Designing a small helical binder for a bacterial transposase domain

An isoleucine in a loop, with an aspartate and a lysine right after it, is the landmark of this site, where greasy and charged side chains sit side by side. The target is a bacterial transposase IS204/IS1001/IS1096/IS1165 zinc-finger domain-containing protein, and the binder is an 83-residue minibinder. Every structure here is predicted, and every verdict on binding is computed from those structures rather than measured.

Target sequence: MKYKLIKGMFPEYLEEKSIQVNEDKIIIYLFSKRKSCNCPFCNTSSSTVATYFTRKMQDLNIIDKPLFLVIRLAKYRCENPDCNAKVFSERIEELAGTKERRTKRLNEMLTKFSLTQSAEAAARRCSDINIKVSGDTLLRLSKKWEPSIDEDSIYSIGIDDFAFKKNIITERL

Starting binder: QSREDRRLRGWLEQFRFLANSKYFELMGRLVNIEENGGEDVEEKVKRIIQLIREIREAIRRGDDRRALELLRELRRIARERRQ

In the starting model, the binder's first helix reaches the target's M109, F113 and R125, while its Q14 hydrogen-bonds to target N61 and the backbone of I63, the landmark isoleucine. The second helix runs past target I6, M9 and I62. Each candidate makes several replacements in the incumbent, the best design so far, and is compared with it. Replaced residues always belong to the binder.

1. With S21→Q + M27→A + R29→L + E34→V, the binder is expected to bind far less tightly. On helix 2, V34 gives up the salt bridge to target K65, and L29 trades target I6 for a brush with L5. The binder shifts, and its Q14 and Y23 lose their hydrogen bonds, so the cost may be widely spread.

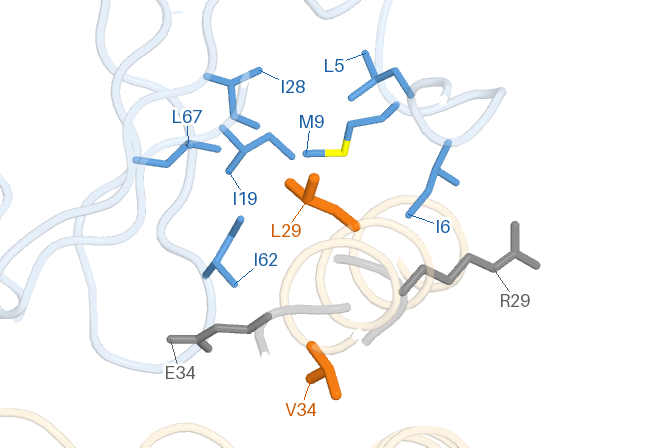
R29→L and E34→V near target L5, I6 and I62, with old side chains in gray, new ones in orange and target residues in blue. Only one of the repeated predictions is pictured each time, with dashes for its possible hydrogen bonds; the text counts only contacts that most of the models share.

2. In the R9→M + A19→S + L26→M + R82→M variant, the predicted bond with the target is much weaker than the incumbent's. Of the old residues, only L26 had a firm contact, against target M9. The model cannot place the variant reliably, and the contacts don't explain why.

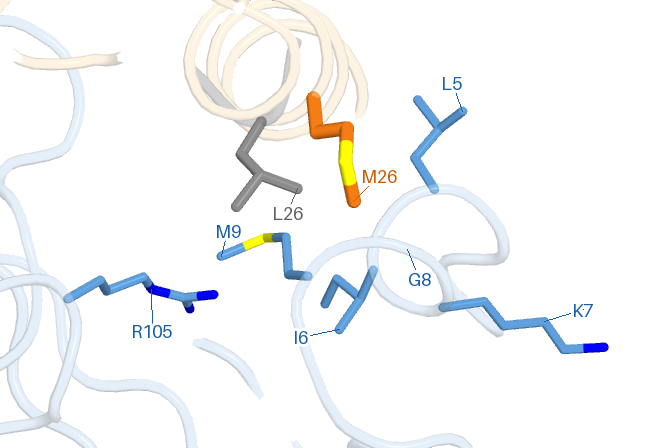
L26→M near target I6, G8 and M9.

3. Carrying E13→P + A19→L + Y23→K + L30→K, the binder is badly impaired in predicted binding. No trustworthy complex emerges. Proline may disrupt helix 1, and lysines are probably poor substitutes for Y23, which lay against target L60, and L30, which met the nonpolar M9 and I62.

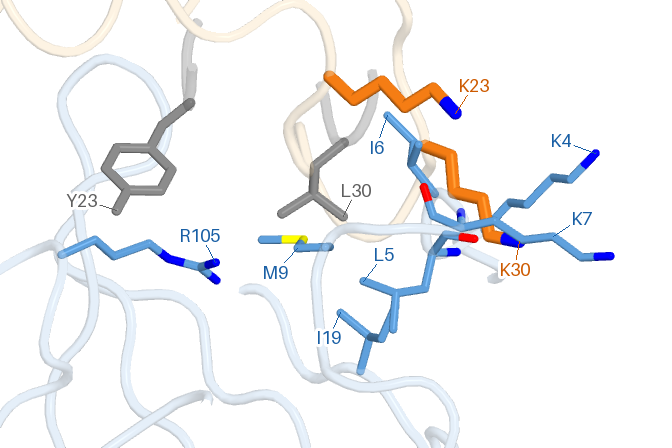
Y23→K and L30→K, overlaid on the incumbent's pose, near target M9 and R105.

4. With G10→A + S21→N + E25→H + R29→Y, the binder is expected to bind less tightly. A10 now presses against target R125 and D128, and Y29 keeps the contact with I6. The binder moves, however, and its W11 leaves target I129 for I63. Perhaps the added methyl group nudges helix 1 aside.

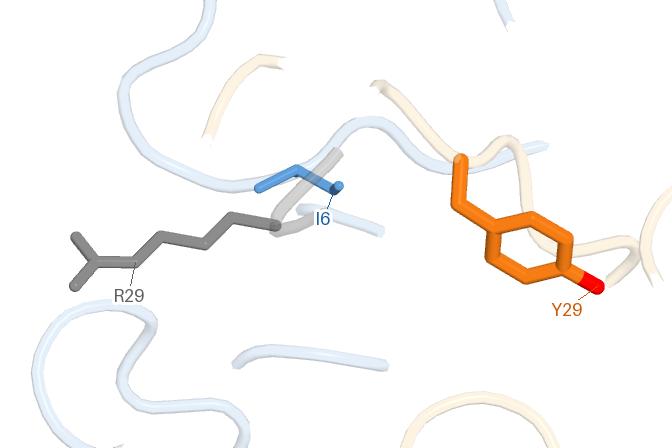
R29→Y beside target I6, with the old binder overlaid on the new pose.

5. In the L18→F + L26→E + V31→L + R75→Y variant, the modelled bond is far weaker. F18 spreads over target L60, R105 and M109, and L31 adds I62 and K65. But E26 puts a charge beside the target's greasy I6 and M9, and the binder slides, breaking the hydrogen bonds of Q14 and Y23. Extra contact need not mean a better fit.

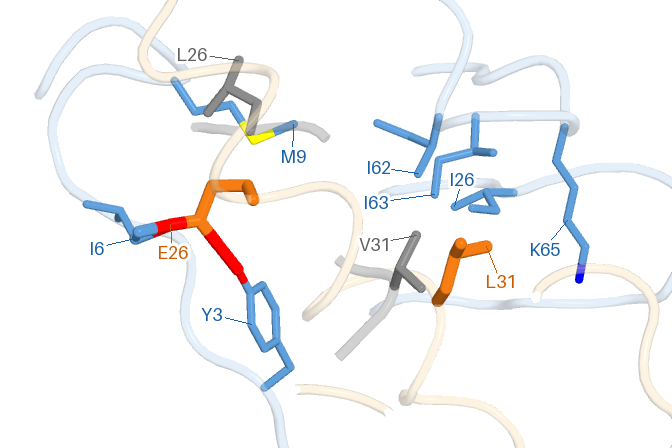
L26→E and V31→L near target M9, I62 and I63, with the old binder overlaid on the new pose.

6. Carrying G10→E + L18→T + K22→R + E25→M, the binder is severely impaired in predicted binding. Its placement is uncertain, leaving only the old contacts as clues. G10 grazed target R125 and I129, where glutamate may not fit, and threonine offers less nonpolar surface than L18 did near target L60.

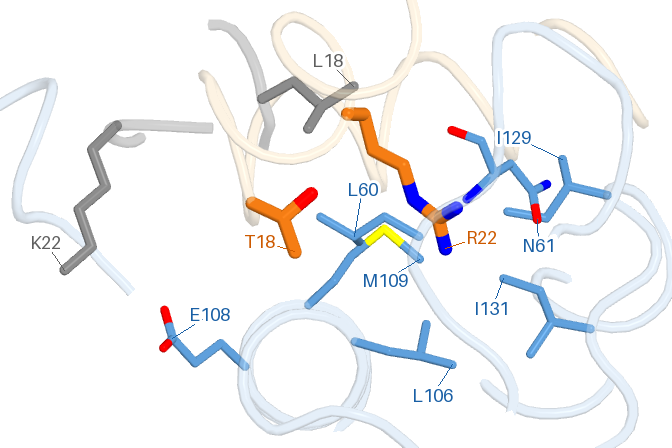
L18→T and K22→R, overlaid on the incumbent's pose, near target L60, E108 and M109.

7. With R9→M + R29→W + V31→M + L74→W, the binder is expected to bind much less tightly. V31 and L74 both rested against target I63, and R29 against I6. Larger side chains could crowd these spots, but without a dependable model that remains a guess.

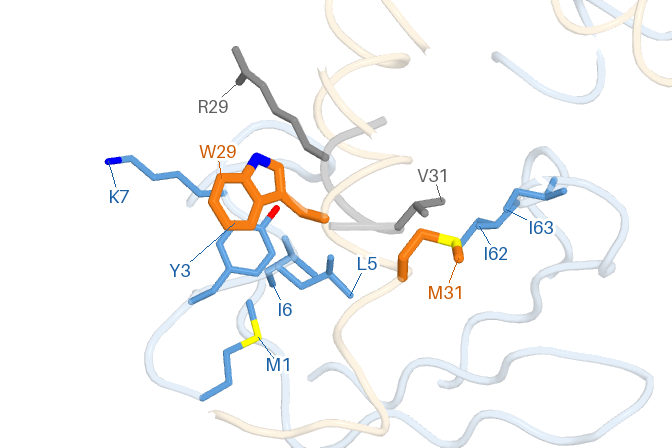
R29→W and V31→M near target I6, I62 and I63.

8. In the R6→Y + I33→E + E34→R + R81→I variant, the computed bond is far weaker. The replacements remove salt bridges to target D128, K65 and E23, and swap the isoleucine beside target Y3 for an acid. Any of these could explain why no convincing complex forms in the model.

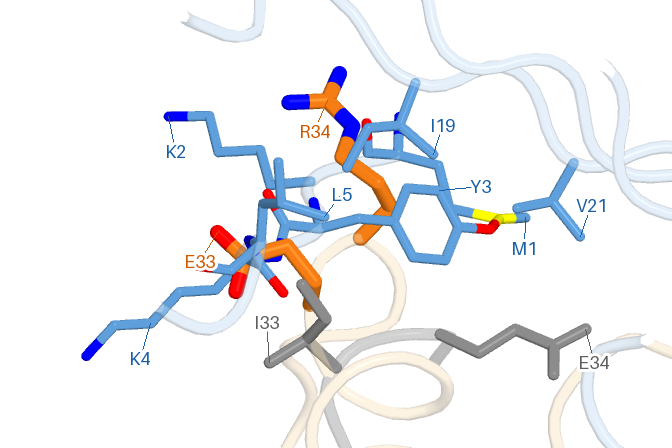
I33→E and E34→R, overlaid on the incumbent's pose, near target Y3, I19 and V21.

9. Carrying L26→F + N32→Q + N36→G + A78→K, the binder is improved in predicted binding. F26 covers target G8 as well as M9, plausibly because a flat ring can lie close to a glycine. Q32 reaches target L5. On helix 4, where alanine only grazed target I63, K78 lays its chain against that residue and forms a salt bridge with D64. The replacements share the credit, and all carry forward in the new incumbent.

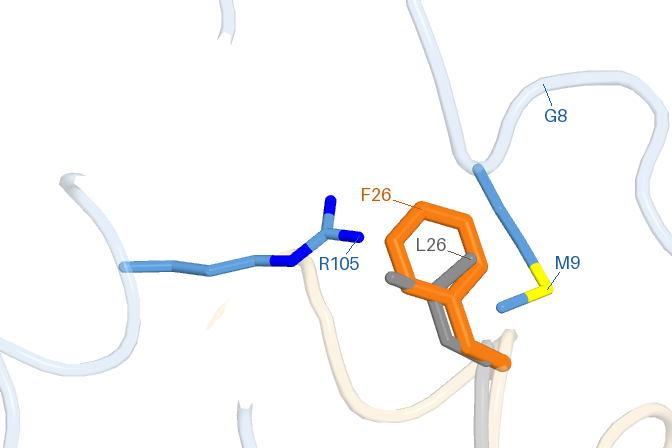
L26→F beside target G8, M9 and R105.

10. With R6→G + F17→L + Y23→F + F26→L, the binder is expected to bind far less tightly. G6 keeps its backbone hydrogen bond to target R125 but loses the D128 salt bridge. L17 lets go of target L60, E108 and K112, F23 lacks the hydroxyl that bonded to E108, and L26 uncovers G8. The binder shifts, and the trimming probably adds up.

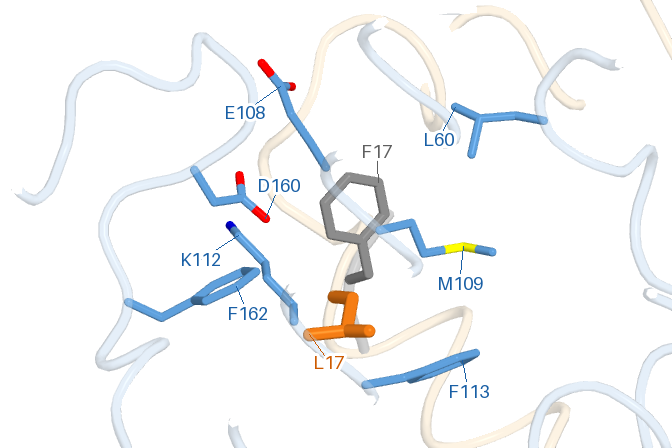
F17→L among target L60, E108, M109 and K112.

11. In the E13→M + L18→M + F26→Y + K78→A variant, the predicted bond is much weaker. M13 stays against target F113 and R125 without glutamate's polar links to Q117 and R125. Y26 moves off target G8 toward I6 and I62, and A78 forfeits the D64 salt bridge. The binder's Q14 also loses its hydrogen bonds as the pose changes, so no single culprit stands out.

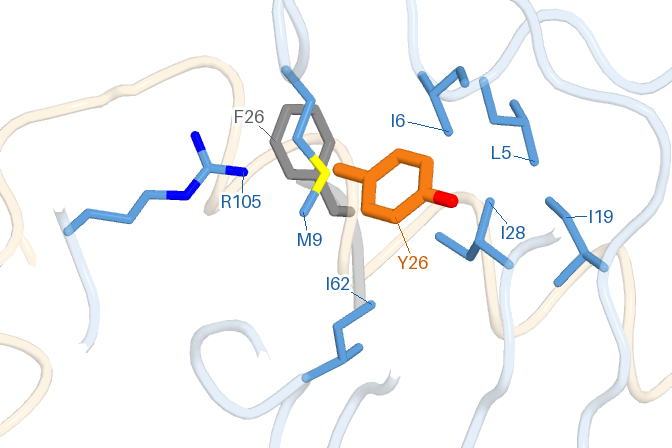
F26→Y near target I6, M9 and I62.

12. Carrying E13→A + F26→Q + Q32→M + E34→F, the binder is impaired in predicted binding. F34 abandons the salt bridge with target K65 for the nonpolar I19, V21, I26 and I62, and Q26 hydrogen-bonds to the G8 backbone. Those gains apparently fail to offset the rest: A13 retains only target F113, M32 leaves L5, and the ring at 26 is gone.

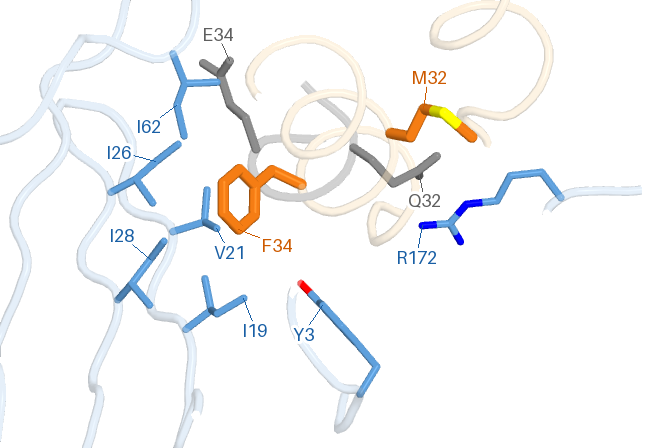
E34→F and Q32→M near target I19, V21 and I26, with the old binder overlaid on the new pose.

13. With G10→A + E13→A + Q14→M + K78→L, the binder is expected to bind much less tightly. A13, M14 and L78 all still touch the target, but none can make its predecessor's hydrogen bonds or salt bridges. The binder also moves, pulling F26 off target G8 and L30 off M9, which may compound the loss.

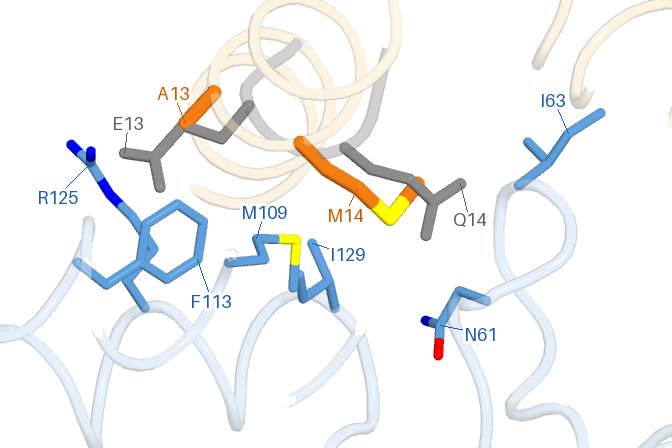
Q14→M and E13→A near target N61, F113 and R125, with the old binder overlaid on the new pose.

14. In the R7→E + Q14→F + R29→Q + I33→V variant, the modelled bond is about as strong as the incumbent's. F14 replaces glutamine's hydrogen bonds with broad contact across target N61, I63, M109 and I129, which suggests that a ring can compensate here. Q29 preserves the hydrogen bond to the target's K7 backbone, while V33 loses L5. The incumbent stays.

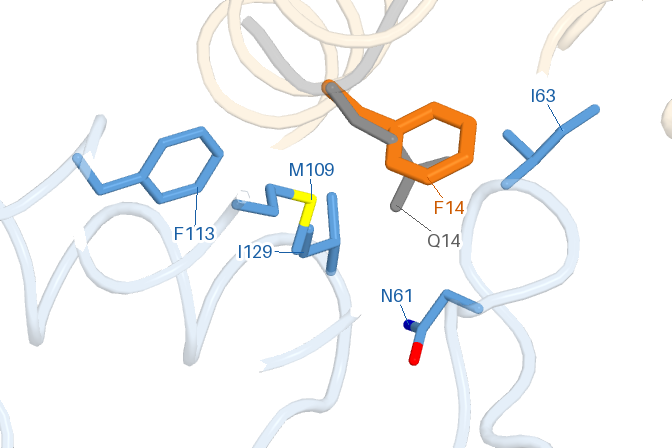
Q14→F among target N61, I63, M109 and I129.

15. Carrying E13→M + M27→F + L30→F + I33→L, the binder is improved in predicted binding. On helix 2, F27 turns a glancing touch into firm contact with target I62 and I63. F30 adds target L5 and I28 to M9 and I62, and L33 moves from L5 and I6 toward V21 while keeping I19. Fuller coverage of this nonpolar patch is the likely reason, since M13 gives up polar links and also appeared in candidate 11. This becomes the incumbent, with all its replacements.

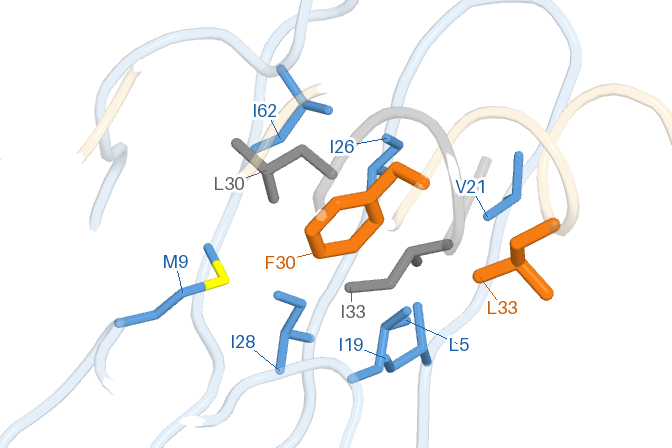
L30→F and I33→L against target L5, M9, I19, V21, I28 and I62.

16. With R7→Y + F27→H + R29→G + E34→D, the binder is expected to bind far less tightly. The model finds no reliable arrangement. R7 had hydrogen-bonded to the target's D128 backbone, and R29 to that of L5 and K7. Histidine is also more polar than the ring it replaces beside target I62 and I63, and glycine may loosen helix 2.

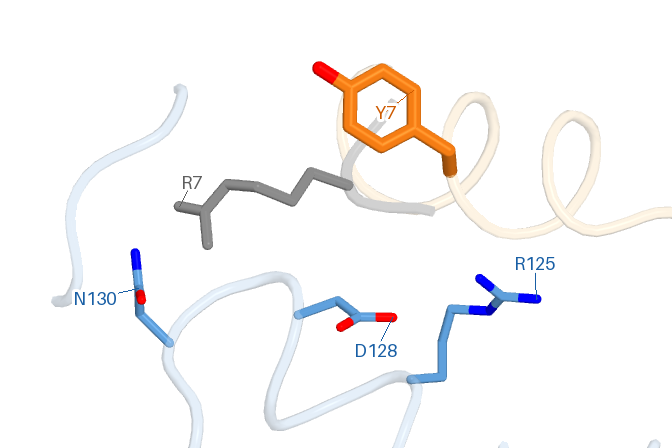
R7→Y, overlaid on the incumbent's pose, near target R125, D128 and N130.

17. In the Q14→M + R29→G + F30→E + L33→F variant, the predicted bond is weaker. M14 exchanges hydrogen bonds for nonpolar contact, G29 leaves the target, and E30 merely skims target I6, vacating the patch F30 filled. The binder shifts, and F33's wider reach, now including target Y3, I26 and I62, seems too little to compensate.

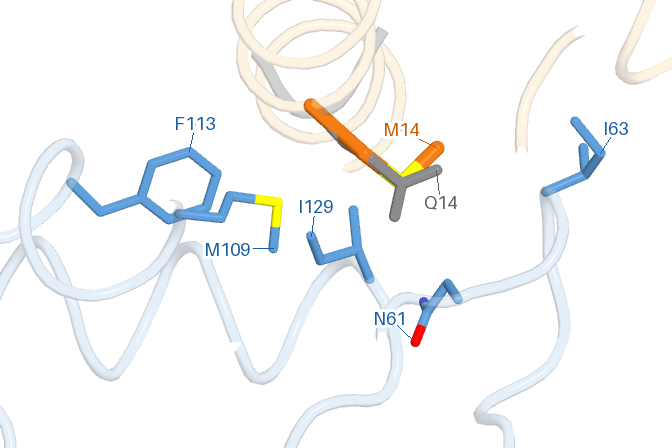
Q14→M among target N61, I63, M109 and I129.

The best design overall is candidate 15, which includes the replacements from candidate 9. Its modelled interface is confident, and it is predicted to bind far better than the starting design.

Final binder: QSREDRRLRGWLMQFRFLANSKYFEFFGRFVQLEEGGGEDVEEKVKRIIQLIREIREAIRRGDDRRALELLRELRRIKRERRQ

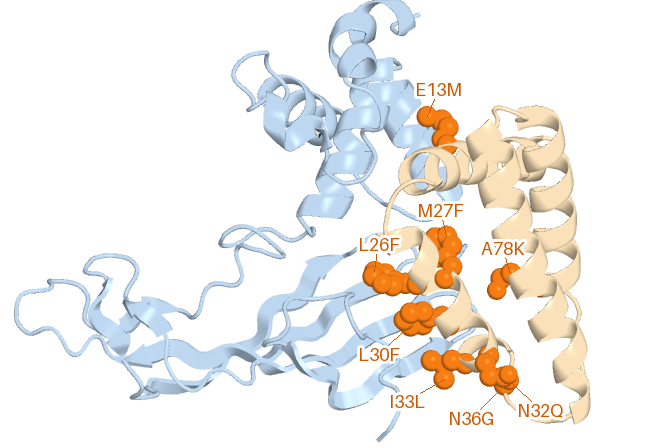
The final complex, with the target in pale blue, the binder in pale orange and side chains that differ from the start as orange spheres.

So what does this target want? Replacements always came in groups, so each preference is an inference. The predictions favor a large nonpolar face on the binder's second helix: phenylalanines at 26, 27 and 30 and leucine at 33, covering target G8, M9, I62, I63 and the neighboring strands. Around that face, they favor side chains that meet the target's backbone or charges: Y23 at the L60 backbone, arginine or glutamine at 29 for the K7 backbone, and R6, K78 and R81 opposite target D128, D64 and E23.

On the first helix, the predictions favor keeping W11 against target I129 and F17 against M109 and K112. Position 14 takes a hydrogen-bonding glutamine or, apparently, a phenylalanine, and position 13 can be methionine. They disfavor charges at 26, 30 and 33, methionine at 14, glycine at 29 and anything larger than glycine at 10. Added bulk looks most useful when the existing pose survives, since every candidate that shifted the binder is predicted to bind less well.